Target, a DUF1330 domain-containing protein from Rhodobacterales: MSYTRMNYIEYASEEIADELEKAYTVNGPRNFPDALCLVFLRTGPTTASLTSVYPSKESYERATEQRKKSMKNHEGKIVSVRAEEGIASTFVIKQE

Starting antibody Fv: VH: EVQLQQSGAELVKAGASVKLSCPASGLSFSSHYSHWVKQRPEQGLEWIGRINLNYGSSKFDPKFQGKATITADTSSNTAYLQLSSLTSEDTAVYYCARELNAGFAYWGQGTTLTVSS VL: DIQMTQSSSSFSVSLGDRVTITCKATEDVEFLLAWYQQKPGSAPRLLISGADNLATGVPSRFSGSGSGKDYTLSITSLQTEDVATYYCQQDRKYPDTFGGGTKLEIK

Co-folded model of the target and the binder:
Amino acid sequence: MSYTRMNYIEYASEEIADELEKAYTVNGPRNFPDALCLVFLRTGPTTASLTSVYPSKESYERATEQRKKSMKNHEGKIVSVRAEEGIASTFVIKQE
Amino acid sequence: EVQLQQSGAELVKAGASVKLSCPASGLSFSSHYSHWVKQRPEQGLEWIGRINLNYGSSKFDPKFQGKATITADTSSNTAYLQLSSLTSEDTAVYYCARELNAGFAYWGQGTTLTVSS
Amino acid sequence: DIQMTQSSSSFSVSLGDRVTITCKATEDVEFLLAWYQQKPGSAPRLLISGADNLATGVPSRFSGSGSGKDYTLSITSLQTEDVATYYCQQDRKYPDTFGGGTKLEIK
């Protein structure tokens, strides 16, 4: 069943938040091709919420090394991260 | 349909200030960044700066610090570019643009500014 | 600042040609690279974002490629409406910067 990760991130500056938001828009899909859904929500000048949804926990776990690499590449740019993960009890995309 | 309908041409004396406007329509889920781009006659594109429409914060190319001010009125979905202490080097076409998915997907038609001595 | 160089300021081309326009950055821009088309008297038009993502409504004869510091815009089977000036732009770091432009001219 769908497996979700939610990150709550504080960046070192607004400029860093801007740059990493743009980088995620372009490179998030490249780096996490198995994700069904990637959502970057800017919640403040230096804060964001990142949500990703995977088709299974197994597909989520296969992305572990890429998540670690991404966090290492952003060393010094991120002040804090709080992460939560689990099975999505509701995940519905409606088409219009 | 998304439209950026920039204010009309301006003829302004050197030393004065001008404020250009960029009202937008049809943007309900677009980027929250509004950008301004300068193009002198027969020259390339030059990024001036941008404003974050949610937070009102602006960022500029260092070449435009002190020259340009970018503001917005989110209730009217309008971005503004103010240029101060005008010189002949400020004679150009000024474009506003809205960012979507890491690209300037929507552009205004441009406002021609002519600075006279 | 990241500087963007388009090595050719103009190309003489013929209808039906395959045209390749290059753009080089002074730093790795990590695919944060866009291409714009501009015709005289008109605003720029987004062609490509994220190095290789074709913008909505842009013909499939346009494509983008590249990585790191080196990026390419390709036009296959050039048509009359493709005669324009083409700009690359990086947005990896502020300030955003454009290349100097490459103008296509019909022979």

The site ran along a helical stretch from Glu14 to Arg30, acidic at its start, and took in the strand and loop from Arg42 to Pro45, with His74 and Lys77 nearby. Antibody residues carry HC or LC for the heavy or light chain and are numbered sequentially along each, while unprefixed residues belong to the target. All structures and binding effects described here were predicted by computation, not measured.

At the start, HC Tyr33 hydrogen-bonded to Asp18, Glu21 and Arg42, and LC Tyr94 to Asp18. Salt bridges joined HC Arg50 to Asp18, HC Lys59 to Glu15, HC Glu99 to Lys22 and LC Asp52 to Arg30. Each mutant was compared with the baseline, the best design up to that point.

## Mutant 1

HC Asn101Lys in CDR-H3 and LC Phe31Pro in CDR-L1 gave a mutant superior to the starting design by the score. The lysine rested against Thr25, which the asparagine had only grazed. The proline left the phenylalanine's partner, Arg30, and lay against Ala23, Val26 and Asn27. Salt bridges also formed from HC Arg50 to Glu14 and from LC Arg92 to Glu19. Neither mutation could be credited alone, and both entered the baseline.

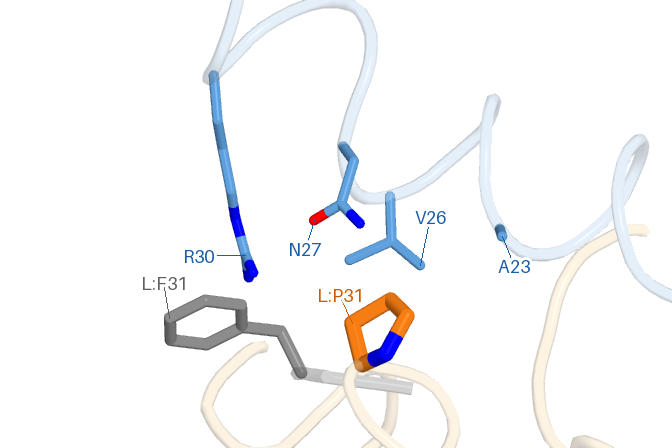
LC Phe31Pro with Ala23, Val26, Asn27 and Arg30, showing the old side chain in gray, the new one in orange and target residues in blue. The close-ups each come from a single predicted structure, whose polar contacts are dashed; the text goes by what most predictions agree on, which may be fewer bonds.

## Mutant 2

LC Arg92Leu, in CDR-L3, was inferior by the score. Leucine still touched Glu19 and removed a positive charge from beside Lys77, but it could not keep the salt bridge to Glu19. In this baseline, that bridge apparently outweighed the repulsion.

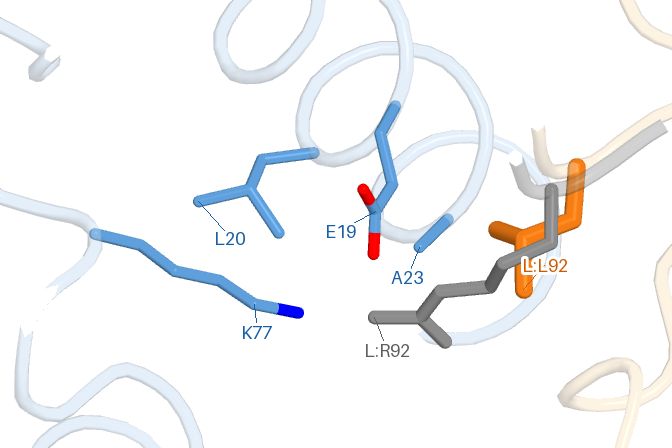
LC Arg92Leu with Glu19, Leu20, Ala23 and Lys77.

## Mutant 3

The score rated HC Tyr55Thr, in CDR-H2, inferior. The tyrosine had covered Arg42, Gly44 and Pro45 and hydrogen-bonded to the Gly44 backbone. Threonine made no lasting contact, probably being too short to reach this patch, and the HC Arg50 bridge to Glu14 also went.

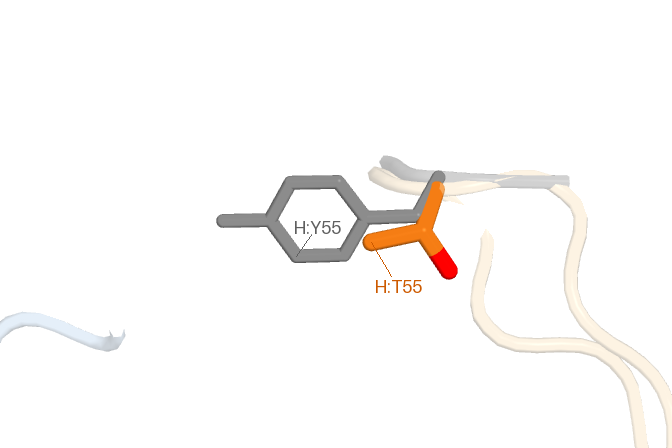
HC Tyr55Thr, with the old binder overlaid on the new pose and no target residue near enough to draw.

## Mutant 4

HC Tyr55Phe, HC Ser57Thr, LC Pro31Asn and LC Leu32Val together scored as superior. Phenylalanine gave up the Gly44 hydrogen bond but spread across Arg42, Thr43, Gly44 and Pro45, suggesting that the ring mattered more than the hydroxyl. Threonine kept the serine's bond to Glu14 and added packing there.

In CDR-L1, asparagine traded the proline's packing for a hydrogen bond to Asn27 and contact with Arg30, while valine touched Val26 as well as Lys22 and Ala23. LC Arg92 lost its Glu19 bridge and settled against Ala23. All four mutations were carried forward, their separate contributions unknown.

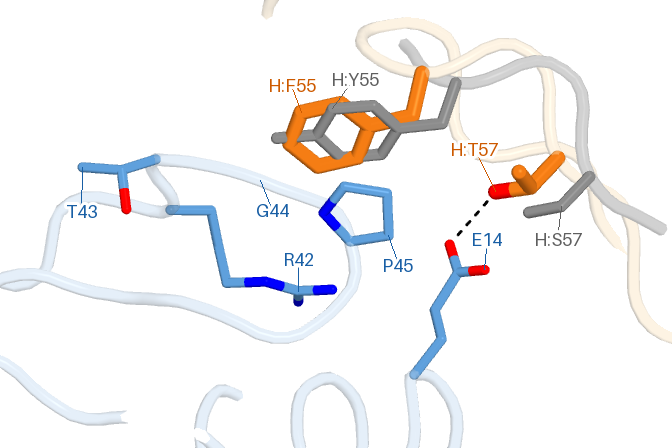
HC Tyr55Phe and HC Ser57Thr with Glu14 and Arg42 through Pro45.

## Mutant 5

With LC Asn31His and LC Arg92Tyr, the score was essentially unchanged. Histidine reproduced the asparagine's contacts with Asn27 and Arg30. Tyrosine lay against Glu19 instead of Ala23 and removed the charge near Lys77, but backbone bonds from LC Gly50 to Arg30 and LC Tyr94 to Glu19 were lost. Gains and losses may have cancelled, and the baseline stood.

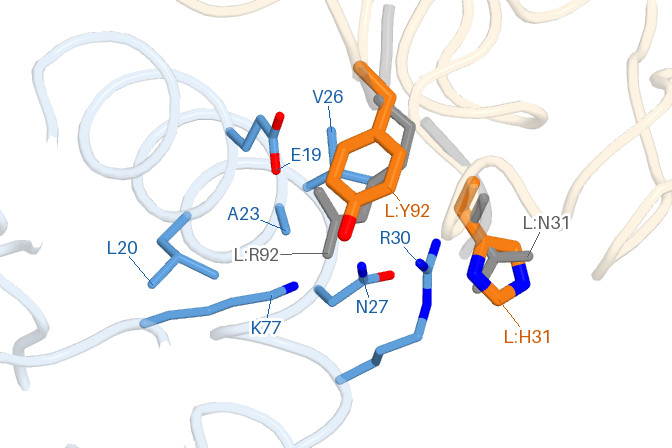
LC Arg92Tyr and LC Asn31His with Glu19, Leu20, Ala23, Val26, Asn27, Arg30 and Lys77.

## Mutant 6

Combining HC Lys101Arg with LC Gly50Arg, LC Arg92Lys and LC Tyr94Gly produced a far inferior score. Glycine at LC 94 gave up the packing on Glu15 and Asp18 and the hydrogen bonds to Asp18 and Glu19. Arginine at LC 50, in CDR-L2, reached Val26 but put a positive charge beside Arg30. The new residues at HC 101 and LC 92 only brushed the target. Both the missing ring and the repulsion were plausible causes.

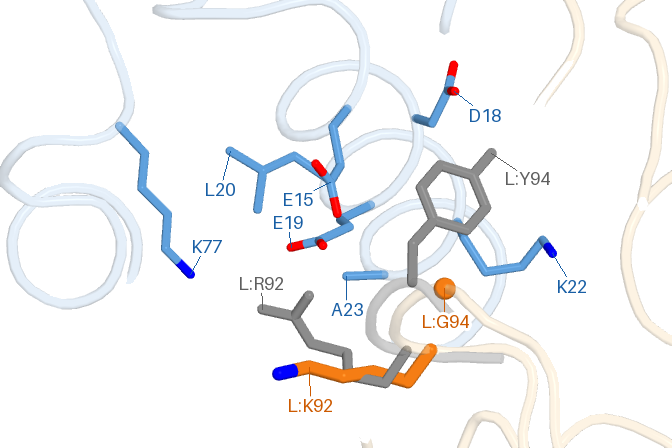
LC Tyr94Gly and LC Arg92Lys with Glu15, Asp18, Glu19, Leu20, Lys22, Ala23 and Lys77.

## Mutant 7

The reversion HC Phe55Tyr, paired with LC Asn53Val, was inferior by the score. Tyrosine recovered the Gly44 hydrogen bond but lost Thr43, and HC Tyr33 came off Lys22. At LC 53, a marginal contact with Arg30 disappeared. This fitted a preference for phenylalanine at HC 55, although the valine could have contributed.

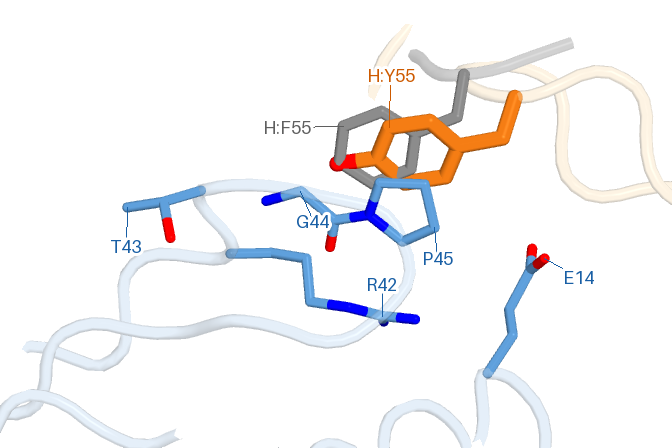
HC Phe55Tyr with Glu14 and Arg42 through Pro45.

## Mutant 8

LC Asn53His, LC Asp91Tyr, LC Arg92Lys and LC Tyr94Asn scored about level with the baseline and were not kept. The new residues at LC 53 and LC 94 had no stable contact, and HC Tyr33 lost its bonds to Glu21 and Arg42. Tyrosine at LC 91 replaced a salt bridge to Lys22 with a backbone hydrogen bond. However, LC Asp96 picked up Lys22 and LC Lys92 paired with Glu19, so new salt bridges may have offset the losses.

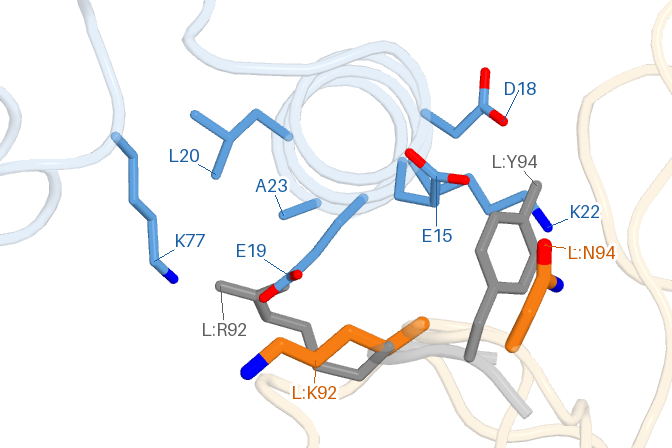
LC Arg92Lys and LC Tyr94Asn with Glu15, Asp18, Glu19, Leu20, Lys22, Ala23 and Lys77.

## Mutant 9

On its own, LC Gly50Val was far inferior by the score. Valine kept the backbone bond to Arg30 and added packing on Val26, yet LC Val32 lost Ala23 and HC Arg50 lost Glu14. These contacts hardly explained so large a drop. A side chain here may have crowded the helix or strained a loop conformation that suited glycine.

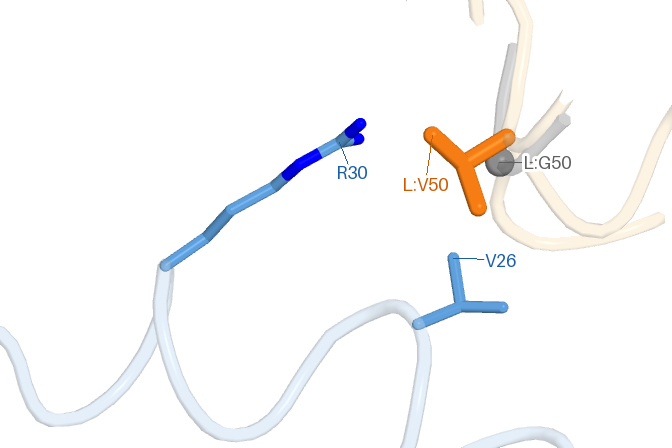
LC Gly50Val with Val26 and Arg30.

## Mutant 10

An inferior score followed HC Tyr33Arg, in CDR-H1, with LC Tyr94Arg. Both tyrosines had packed on and hydrogen-bonded to Asp18, and neither arginine did. HC Arg33 bridged to Glu21 but sat near Arg42, while LC Arg94 kept Glu15 but sat near Lys22. The basic residues among the target's acids probably made these poor places for positive charge.

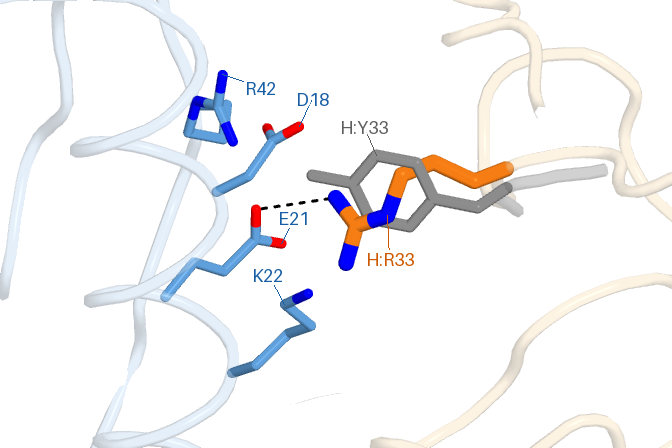
HC Tyr33Arg with Asp18, Glu21, Lys22 and Arg42.

## Mutant 11

LC Val32Met, LC Gly50Tyr, LC Asn53Ala and LC Asp91Tyr made a mutant that scored as far inferior. Tyrosine at LC 50 took up Val26, which the methionine no longer touched, and lost the backbone bond to Arg30. Alanine made no stable contact, LC 91 lost its Lys22 salt bridge, and the CDR-L1 hydrogen bonds to Asn27 disappeared. Given mutant 9, replacing the glycine was the likeliest cause, though it was not isolated here.

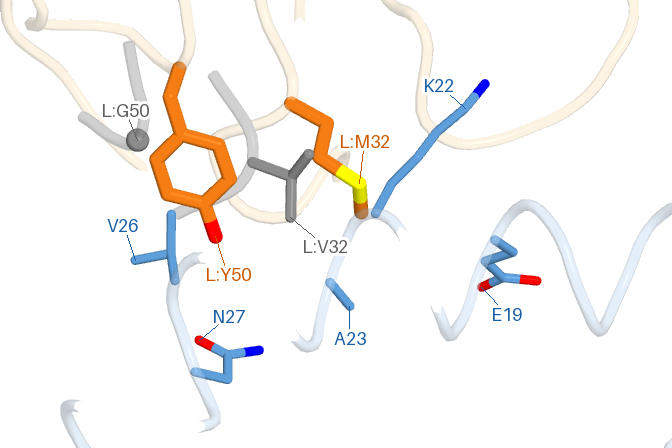
LC Val32Met and LC Gly50Tyr with Glu19, Lys22, Ala23, Val26 and Asn27.

## Mutant 12

By the score, HC His35Asp, HC Phe55Asn, LC Glu30Leu and LC Tyr94Arg were together far inferior. Asparagine bonded to Glu14 and left the Arg42 to Pro45 patch uncovered. LC Arg94 lost the tyrosine's contacts and again lay near Lys22, and HC Tyr33 lost Glu21, Lys22 and Arg42. Less changed at HC 35, which lost a faint Lys22 contact, and at LC 30, whose backbone still held Asn27. Removing both aromatic rings probably did much of the damage.

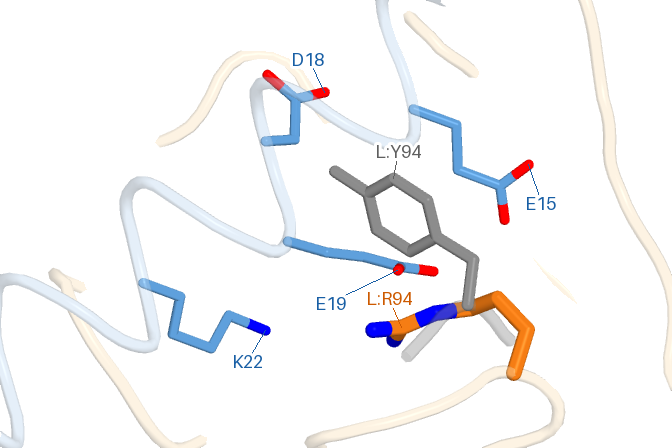
LC Tyr94Arg with Glu15, Asp18, Glu19 and Lys22.

## Mutant 13

LC Arg92Leu, now made on the mutant 4 baseline, was superior by the score and was carried forward. Here the arginine had no Glu19 salt bridge to lose, unlike in mutant 2, but still lay near Lys77. Leucine packed on both Glu19 and Ala23 without that charge. This difference probably explained the reversal, even though LC Lys93 now approached Lys77 and LC Glu30 approached Glu19.

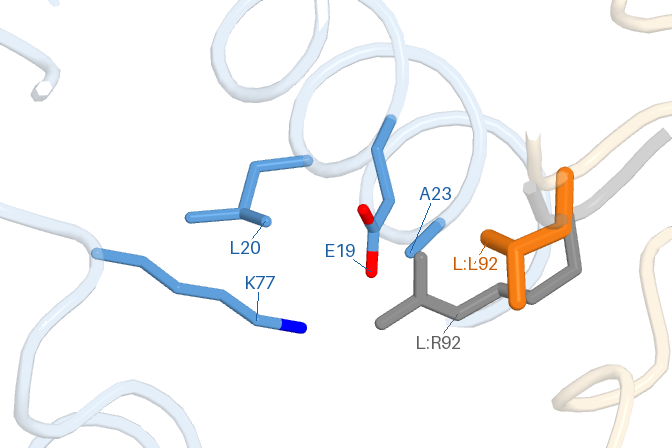
LC Arg92Leu with Glu19, Leu20, Ala23 and Lys77.

## Mutant 14

Removing a hydroxyl with LC Tyr94Phe gave an inferior score. The ring stayed on Glu15 but lost both the packing and the hydrogen bond to Asp18, and HC Arg50 lost Glu14. The hydroxyl apparently helped seat the ring against Asp18.

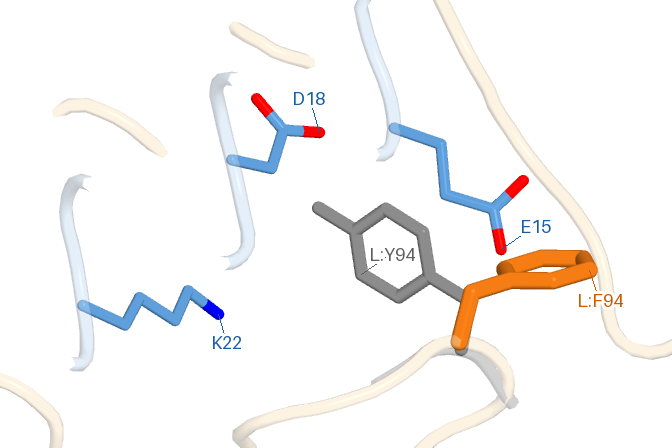
LC Tyr94Phe with Glu15, Asp18 and Lys22.

## Mutant 15

LC Val32Asp also scored as inferior. Aspartate kept Val26 but lost the valine's contact with Lys22 and formed no salt bridge to it, and LC Asp91 stopped packing on that lysine. The position seemed to face the nonpolar stem of Lys22, a costly place for a carboxylate.

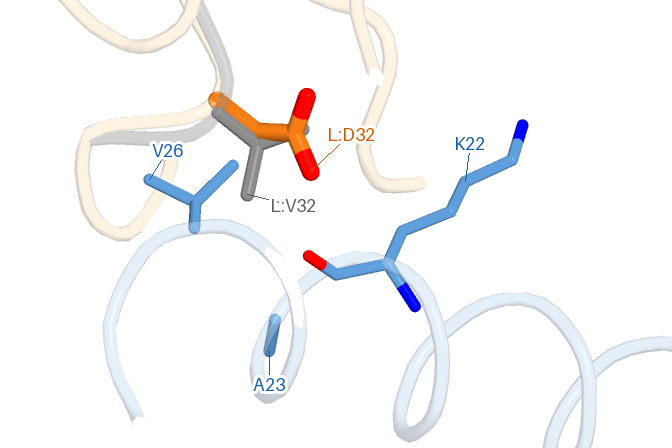
LC Val32Asp with Lys22, Ala23 and Val26.

## Mutant 16

The score barely moved with LC Asp52Leu and LC Tyr94Thr, and the baseline was retained. Leucine exchanged the Arg30 salt bridge for packing, while threonine kept Glu15 but lost Asp18. HC Lys59 took over the Glu14 bridge from HC Arg50, and LC Glu30 gained a hydrogen bond to His74. As in mutant 8, changes elsewhere may have compensated for losing LC Tyr94.

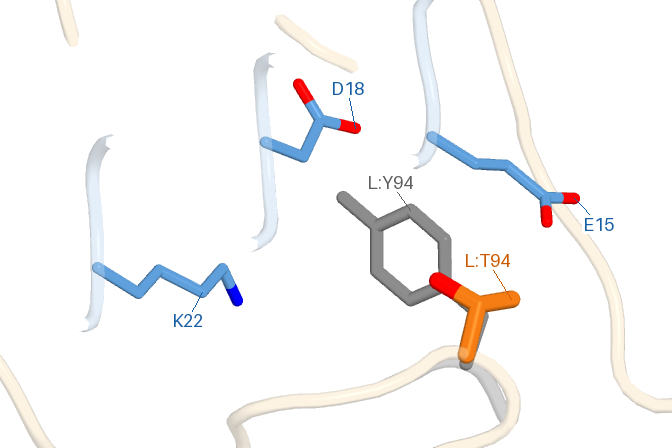
LC Tyr94Thr with Glu15, Asp18 and Lys22.

## Mutant 17

LC Val32Tyr with LC Leu92His was far inferior by the score. The original residues had packed on Lys22 and Val26, and on Glu19 and Ala23, respectively. The mutant could not be placed on the target with confidence, so no new contacts could be read. Crowding by the rings was possible but remained a guess.

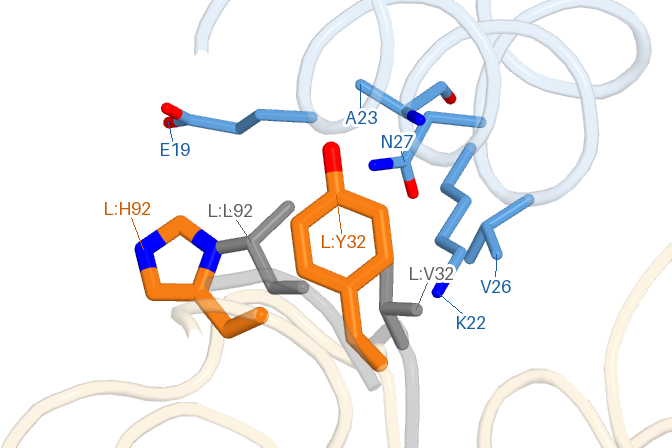
LC Val32Tyr and LC Leu92His with Glu19, Lys22, Ala23, Val26 and Asn27.

## The final design

Mutant 13 was the best design overall, far superior to the start by the score and with a confidently predicted interface. It carried HC Tyr55Phe, HC Ser57Thr, HC Asn101Lys, LC Phe31Asn, LC Leu32Val and LC Arg92Leu.

Final sequence: VH: EVQLQQSGAELVKAGASVKLSCPASGLSFSSHYSHWVKQRPEQGLEWIGRINLNFGTSKFDPKFQGKATITADTSSNTAYLQLSSLTSEDTAVYYCARELKAGFAYWGQGTTLTVSS VL: DIQMTQSSSSFSVSLGDRVTITCKATEDVENVLAWYQQKPGSAPRLLISGADNLATGVPSRFSGSGSGKDYTLSITSLQTEDVATYYCQQDLKYPDTFGGGTKLEIK

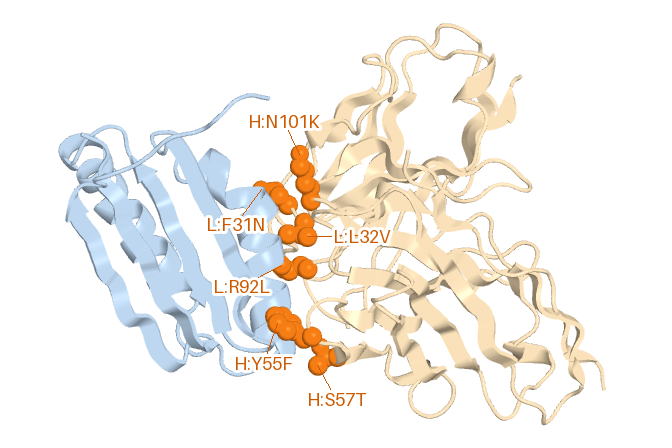
The final complex, with the target in pale blue, the binder in pale orange and side chains that differ from the start as orange spheres.

The predictions favored an aromatic ring at HC 55 over Arg42 to Pro45, probably best as phenylalanine, and tyrosines at HC 33 and LC 94 hydrogen-bonding to Asp18. LC Tyr94 was replaced without a net loss only alongside other mutations. Around these, the best model paired HC Arg50 with Glu14 and Asp18, HC Glu99 and LC Asp91 with Lys22, and LC Asp52 with Arg30, while HC Thr57 and LC Asn31 hydrogen-bonded to Glu14 and Asn27.

Along the helix, the predictions favored modest nonpolar side chains: valine at LC 32 against Lys22 and Val26, and leucine at LC 92 against Glu19 and Ala23, provided it did not displace a salt bridge. Glycine was strongly favored at LC 50, where every replacement tried belonged to a far inferior mutant. The changes to avoid, by these predictions, were a side chain at LC 50, a short one at HC 55, an acid at LC 32 and, less certainly, new positive charge beside Lys22, Arg30 or Arg42.